The surface this binder covers, on a putative glycosyl transferase from Enterobacteriaceae, consists mainly of a beta strand with backbone groups free to pair and a neighbouring helix bearing aromatic and methionine side chains. The binder is an 82-residue miniprotein. Every structure and outcome here is computed, and none has been measured.

Target sequence: MKILVYGINYSPELTGIGKYTGEMVEWMARQGHEVRVITAPPYYPEWQVGVNYSSWRYRREEGDATVWRCPLYVPKQPSTLKRLMHLGSFALSSFFPLMAQRRWKPDRIIGVVPTLFCTPGCAC

Starting binder: EEPRYLLYFRYRRIGDYRVFEFRLYRRNDDGEWEPIFMLLVFERPSRDYSAIRDILRFLFRTAGLSEEEFRRFLRYLLRQVA

Predicted starting complex, target first:
């Protein structure tokens, strides 16, 4: 099946939601599914983007799945407001890669919380 | 022995889509349940349940639950989406 995974945290994060999402995607690929992931650069738990990644550039990666990394705001010391800006920045930057997946026609869409979802009417 | 994991499941239809909600909780050091992985799966109705089966198997294996428990729950879940 064609499976689109949408979530702000992903591999190579070694703890938290990003760890489980990475393991799930690897598992689903091993089961024979075509997996695409729309996510951010790794930043958690340090709240600092990994050394080989950028917070301001789109990047496409190949592996067990095809991965799009979207730019976003990554505060050094998150607060309630900075966290909202952080989540909002990802929701905005991920909009175009997410809409581009309509042409791929995914059979299933997996949203990993916390993440904003477009409704099916917005081509989510 | 006390379980270390709890799996929450909810199914609903929203428009033309089936929506599966899974939440995996782990028992923390204080003995309270904390969510560690939460996801929503959106699909149009189909007879191909392989993706849901494989997601559910991943969650059960992560939680250390048996294959028999997985098969029993999968049968229950598939009845819900009939």
């Amino acid at each position: 099946m064609k499976i689109l995974v949408y979530g702000i945290n992903y591999s190579p994060e070694l703890t938290g939601i990003g760890k489980y999402t990475g393991e799930m995607v690897e598992w689903m690929a091993r089961q024979g599914h075509e997996v695409r992931v729309i996510t951010a650069p790794p930043y958690y738990p340090e709240w600092q983007v990994g050394v080989n990644y950028s917070s301001w550039r789109y990047r496409r990666e190949e592996g067990d799945a095809t991965v799009w990394r979207c730019p976003l705001y990554v505060p050094k010391q998150p607060s309630t407001l900075k966290r909202l800006m952080h989540l909002g920045s990802f929701a905005l930057s991920s909009f175009f890669p997410l809409m581009a997946q309509r042409r791929w026609k995914p059979d299933r869409i997996i949203g990993v919380v916390p993440t904003l979802f477009c409704t099916p009417g917005c081509a989510c | 022995e006390e379980p270390r994991y709890l799996l929450y499941f909810r199914y609903r239809r929203i428009g033309d889509y089936r929506v599966f909600e899974f939440r995996l909780y782990r028992r923390n050091d204080d003995g309270e349940w904390e969510p560690i992985f939460m996801l929503l799966v959106f699909e149009r109705p189909s007879r191909d349940y392989s993706a849901i089966r494989d997601i559910l198997r991943f969650l059960f294996r992560t939680a250390g639950l048996s294959e028999e428990e997985f098969r029993r729950f999968l049968r229950y879940l598939l009845r819900q989406v009939a």

The binder's third strand pairs with the target, its M38, L40 and F42 making backbone hydrogen bonds to target V113, G111 and I109. Binder F37 lies among target I17, Y20, T21, M24 and V112. The binder's first helix covers target W27 and M28, while its E43, S46 and D48 gather around target R108.

Each step makes several changes to the incumbent, the best design so far, which is initially the starting binder. Residues belong to the binder unless marked as the target's.

Q: What happens with F37I and L40Q in the pairing strand, and A51S and I55T in the first helix?

A: The design ranks far lower. I37 keeps only target Y20 from the phenylalanine's broad patch, Q40 loses target F117, and T55 leaves target M28 and I110. S51 and T55 hydrogen-bond to target R108, apparently poor compensation for the lost nonpolar contact.

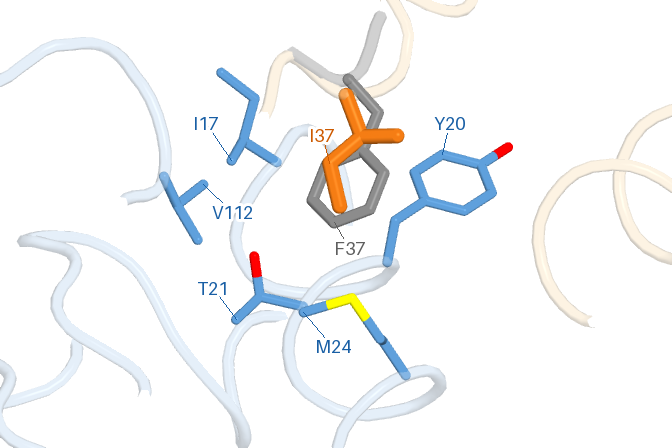
F37I beside target I17, Y20, T21, M24 and V112, with the old side chain gray, the new one orange and target residues blue. Here and below, any dashes link polar atoms that lie close in one sampled model; the discussion ignores those that don't recur across predictions.

Q: How do F37Y, L39N, V41M and R57L fare?

A: Predicted binding is much weaker. Tyrosine adds just a hydroxyl, yet Y37 loses target I17, T21 and V112. N39 sets a polar amide against target I110, while M41 adds target R108 and L57 stays on target W27. Polar groups in a greasy patch are a plausible cause.

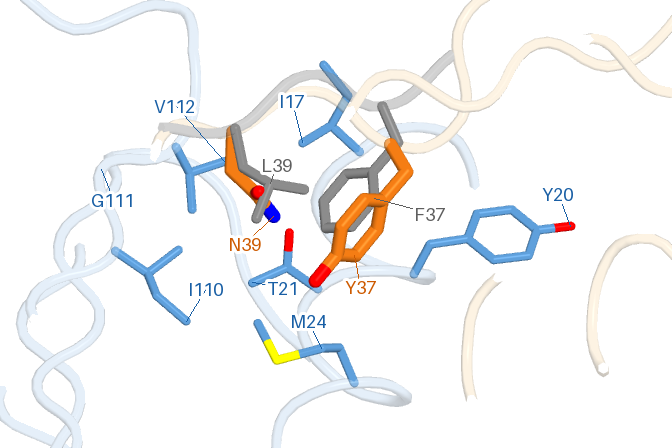
F37Y and L39N near target Y20, M24, I110 and V112.

Q: What about I36Y, V41D, A51Y and D54V?

A: This variant comes out far behind. The prediction cannot place it reliably, so there are no new contacts to interpret. In the incumbent, V41 touches target I110 and D54 hydrogen-bonds to target H33, so reversing their polarity may contribute.

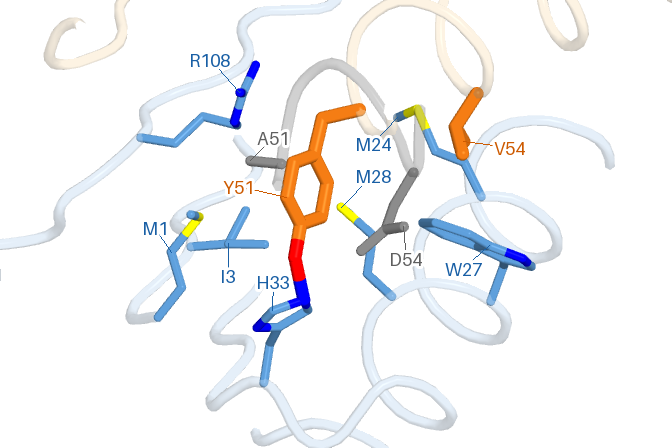
A51Y and D54V with target M1, W27, M28 and H33.

Q: Where do Y17R, R26K, I36V and R61E leave the design?

A: It ranks lower. On the second strand, R17 gains hydrogen bonds to the backbone of target A123 and C124, but K26 loses the arginine's bond to target Y20. V36 still meets that ring, while E61 only grazes target W27. The losses along the target helix may outweigh the gain.

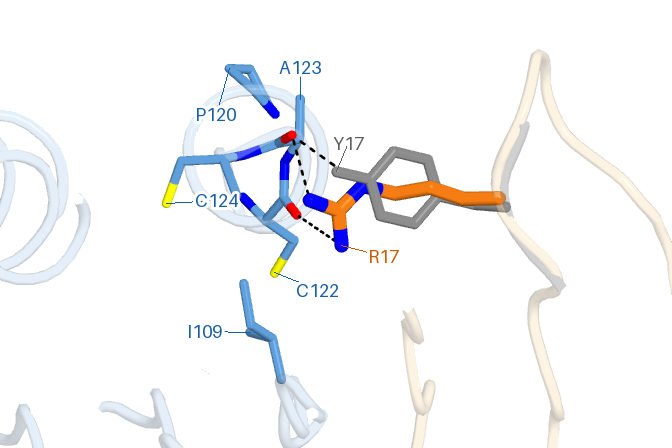
Y17R near target P120, A123 and C124.

Q: What follows from L39V, L40Q and F42I in the pairing strand, with D48W in the next loop?

A: The modelled interface deteriorates sharply. Backbone pairing survives and V39 adds target V112, but Q40 loses target F117, the I42 side chain trades target I109 for T119, and W48 leaves target M1. Strand pairing alone seems insufficient to preserve the ranking.

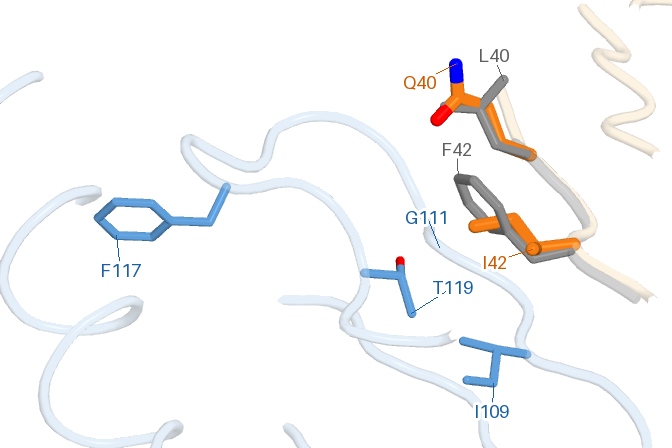
F42I and L40Q with target I109, G111, F117 and T119.

Q: How does the prediction treat M38L, S50M, D54L and F58R?

A: It puts them far behind the incumbent. R58 forms a salt bridge with target E23, and L38 and M50 pick up target I17 and M1. However, L54 loses the hydrogen bonds to target W27 and H33, and the unchanged F37 slips from target I17, T21 and V112. Changes can disturb contacts beyond their own positions.

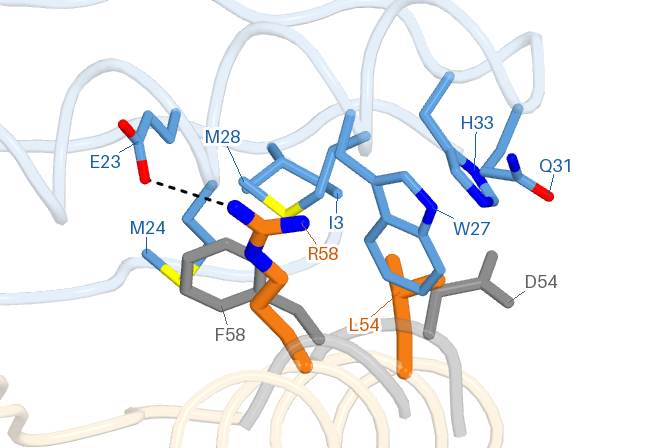
D54L and F58R facing target E23, W27, M28 and H33.

Q: What do P35L, F37M, F42Y and T62S do?

A: Predicted binding is weaker. M37 retains only target Y20 and T21, perhaps because a flexible chain fills this site less well than a ring. S62 loses target Y20, Y42 adds target C118, and position 35 makes no lasting contact either way.

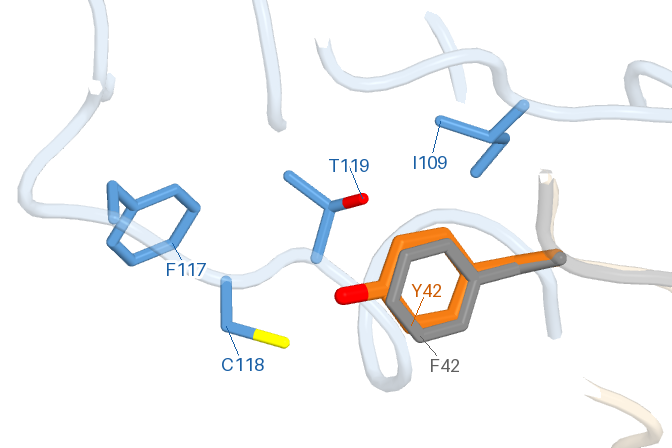
F42Y beside target I109, F117, C118 and T119.

Q: And Y17L, R26K, E43D and A51F?

A: The design ranks lower. F51 reaches target M1, I3, M28, R108 and I110, and D43 keeps the salt bridge to target R108. Yet D48 loses target M1 and R108, and D54 its bond to target W27, suggesting that the ring displaces its neighbours. K26 again lacks the bond to target Y20.

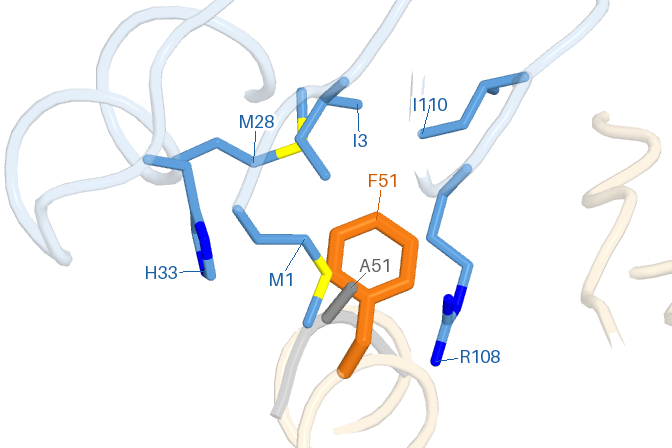
A51F among target M1, I3, M28, R108 and I110.

Q: What comes of Y17W, L40N, F42Y and F58N?

A: The prediction is about level, and the incumbent stays. W17 settles against target I109, P120 and C124, and Y42 also reaches target P120. N58 hydrogen-bonds to target W27 but leaves target E23 and M24, N40 loses target F117, and F37 sheds part of its patch. Gains around the target proline may offset these losses.

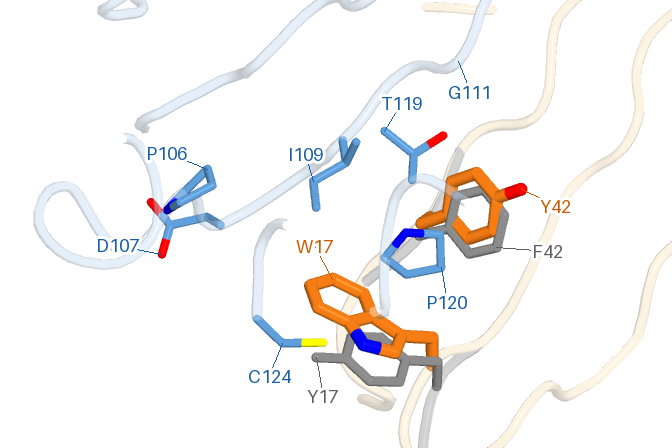
F42Y and Y17W near target I109, P120 and C124.

Q: How do F37Y, L39K, E43Q and S46T compare?

A: They come out far behind in the prediction. Y37 holds only target M24. K39 hydrogen-bonds to target T21 but brings a charge beside target I110 and V112, where shedding water is probably costly. At target R108, Q43 replaces the salt bridge with a hydrogen bond, and T46 loses the serine's bond.

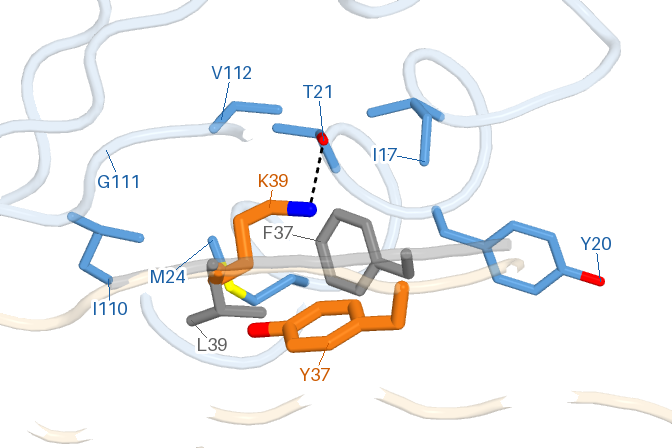
L39K and F37Y with target T21, M24, I110 and V112.

Q: What is the effect of Y17F, R26Y, L39Y and D48T?

A: The modelled interface deteriorates greatly. Y39 engages target T21, M24 and V112, exactly the residues F37 now loses, so the rings seem to compete for one space. Y26 gives up target Y20, F17 remains marginal, and T48 preserves the aspartate's contacts.

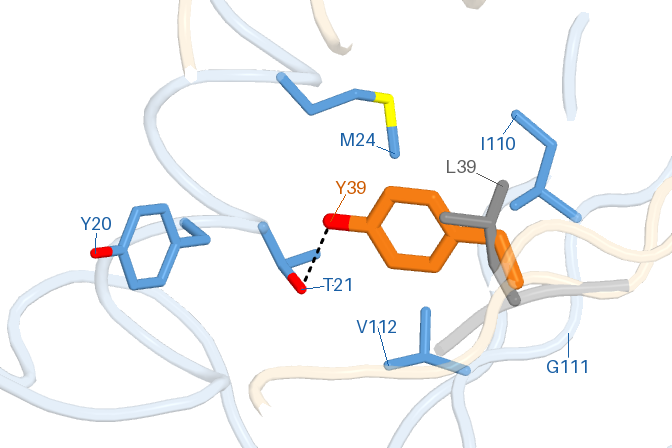
L39Y among target T21, M24, I110 and V112.

Q: Where do F42W, E43W, F58M and T62M place?

A: The variant ranks far lower. W42 adds target T119 and P120, but W43 can only lean on target R108, without a salt bridge. M58 loses target E23, while M62 stays on target Y20. The missing charge pair is one possible cause.

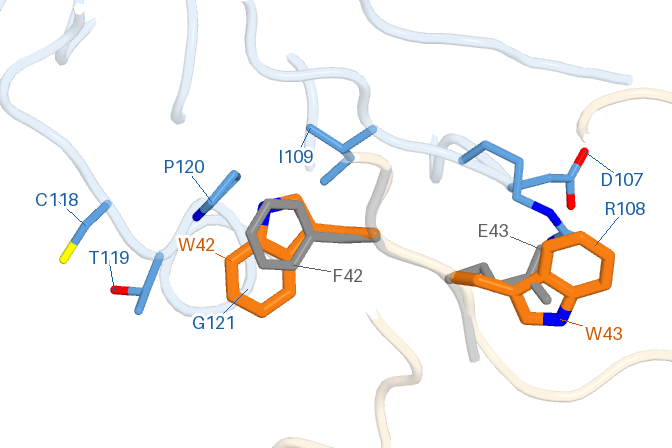
F42W and E43W beside target R108, I109, T119 and P120.

Q: What happens with W33F, F42Y, A51V and R57E?

A: Predicted binding is stronger, and this design becomes the incumbent. Y42 keeps target I109, adds target T119 and P120, and hydrogen-bonds to the backbone of target C118. V51 rests against target M1, I3 and R108, which alanine only brushes, without the neighbouring losses seen with phenylalanine. E57 stays on target W27, and F33 has no stable contact. Positions 42 and 51 are the likeliest contributors, though neither is tested alone.

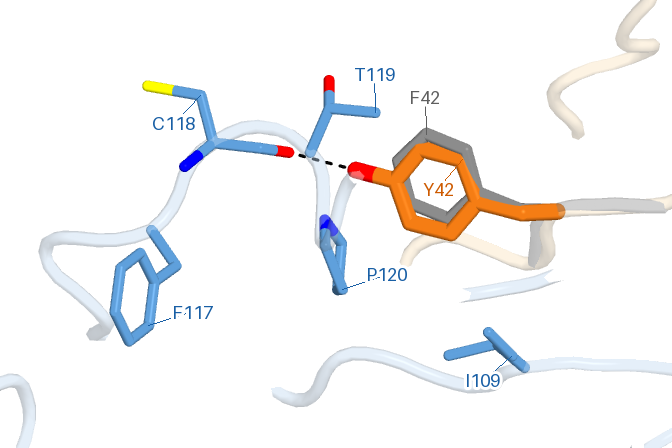
F42Y with target I109, C118, T119 and P120.

Q: From this incumbent, what do Y17E, M38L, R44L and V51D bring?

A: Predicted binding is much weaker. D51 forms a salt bridge with target R108 while E43 loses its own, so the arginine merely changes partners. D51 also loses target I3, and its charge may suit this partly nonpolar corner poorly. L44 gains target D107, R108 and I109, L38 behaves like the methionine, and E17 makes no lasting contact.

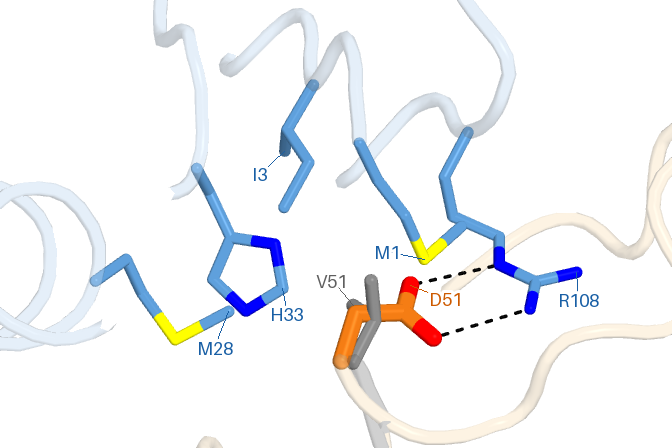
V51D near target M1, I3 and R108.

Q: How about L39I, Y42F, E57G and T62S?

A: The ranking is essentially unchanged, so the incumbent stays. I39 adds target V112, and F42 keeps the ring contacts without the bond to target C118. G57 and S62 only skim target W27 and Y20, respectively. The hydroxyl at 42 and these helix contacts look dispensable, unless gains such as F58 reaching target Y20 mask their loss.

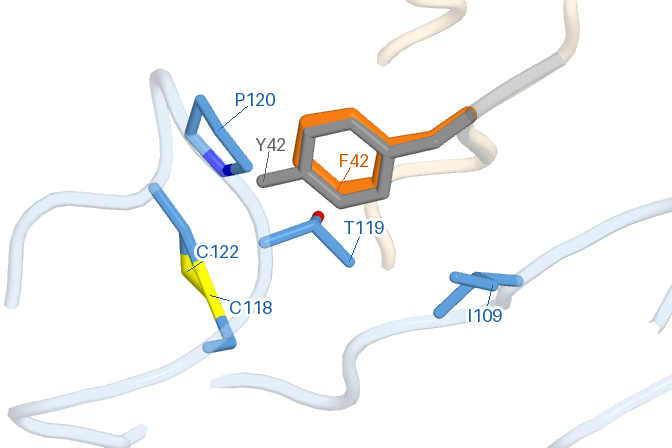
Y42F beside target I109, C118, T119 and P120.

Q: What results from I14E, I55V, F60A and L77I?

A: The design ranks higher and takes over as incumbent. V55 keeps target M28 but loses target I110, and positions 14, 60 and 77 have no stable target contact before or after. Elsewhere, L39 gains target V112, S46 hydrogen-bonds to target R108, and Y42 loses target T119. These shifts do not clearly explain the improvement.

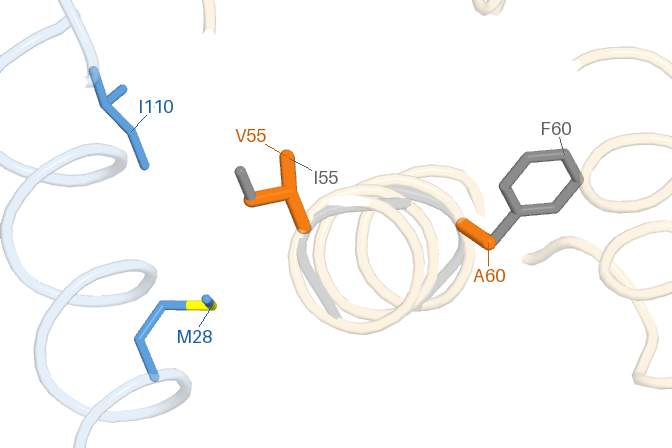
I55V and F60A, with target M28 and I110.

Q: How do Y42E, E43D, S50H and F58K fare?

A: They come out behind in the prediction. E42 hydrogen-bonds to target T119 and G121, but its side chain leaves target I109. K58 adds a salt bridge to target E23, D43 keeps the one to target R108, and H50 has no lasting partner. Meanwhile Y17 loses target P120 and C124, and F37 loses target I17. The new polar bonds apparently fail to make up for the rings.

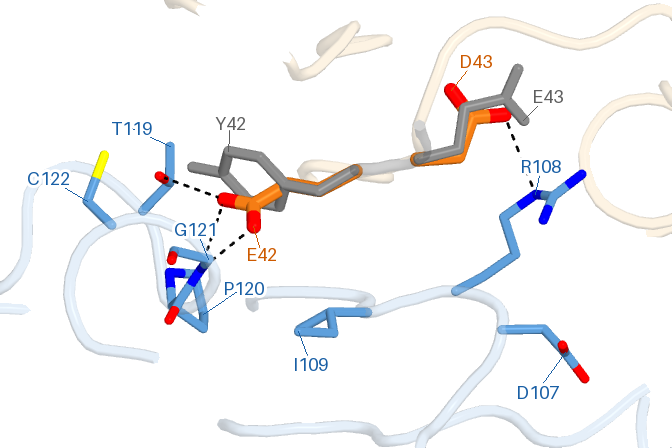
Y42E and E43D near target R108, I109, T119 and G121.

The best design overall comes from the sixteenth step. It carries I14E, W33F, F42Y, A51V, I55V, R57E, F60A and L77I, and ranks above the start with a confidently predicted interface.

Final binder: EEPRYLLYFRYRREGDYRVFEFRLYRRNDDGEFEPIFMLLVYERPSRDYSVIRDVLEFLARTAGLSEEEFRRFLRYILRQVA

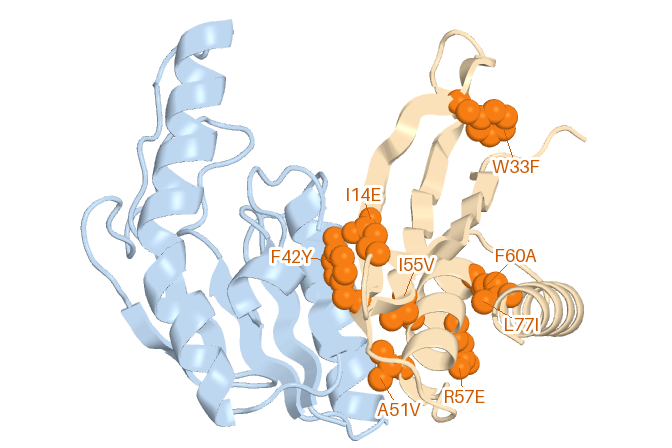
The whole final complex, with the target pale blue, the binder pale orange and side chains that differ from the start as orange spheres.

For this target, the predictions favor a strand paired through binder positions 38, 40 and 42, with mostly nonpolar side chains along it. They favor phenylalanine at 37, leucine or isoleucine at 39, and tyrosine or phenylalanine at 42, reaching target I109 and P120. Around target R108, they favor E43, supported by S46 and D48. In the helix, the preferred pattern is compact valines at 51 and 55, D54 bonded to target H33, and F58 across target M24 and W27, although N58 appears in a level result.

The predictions disfavor designs with polar or bulky groups at 39, a ring or negative charge at 51, or new salt bridges that come with lost contacts elsewhere. Since every step combines changes, each of these preferences remains an inference.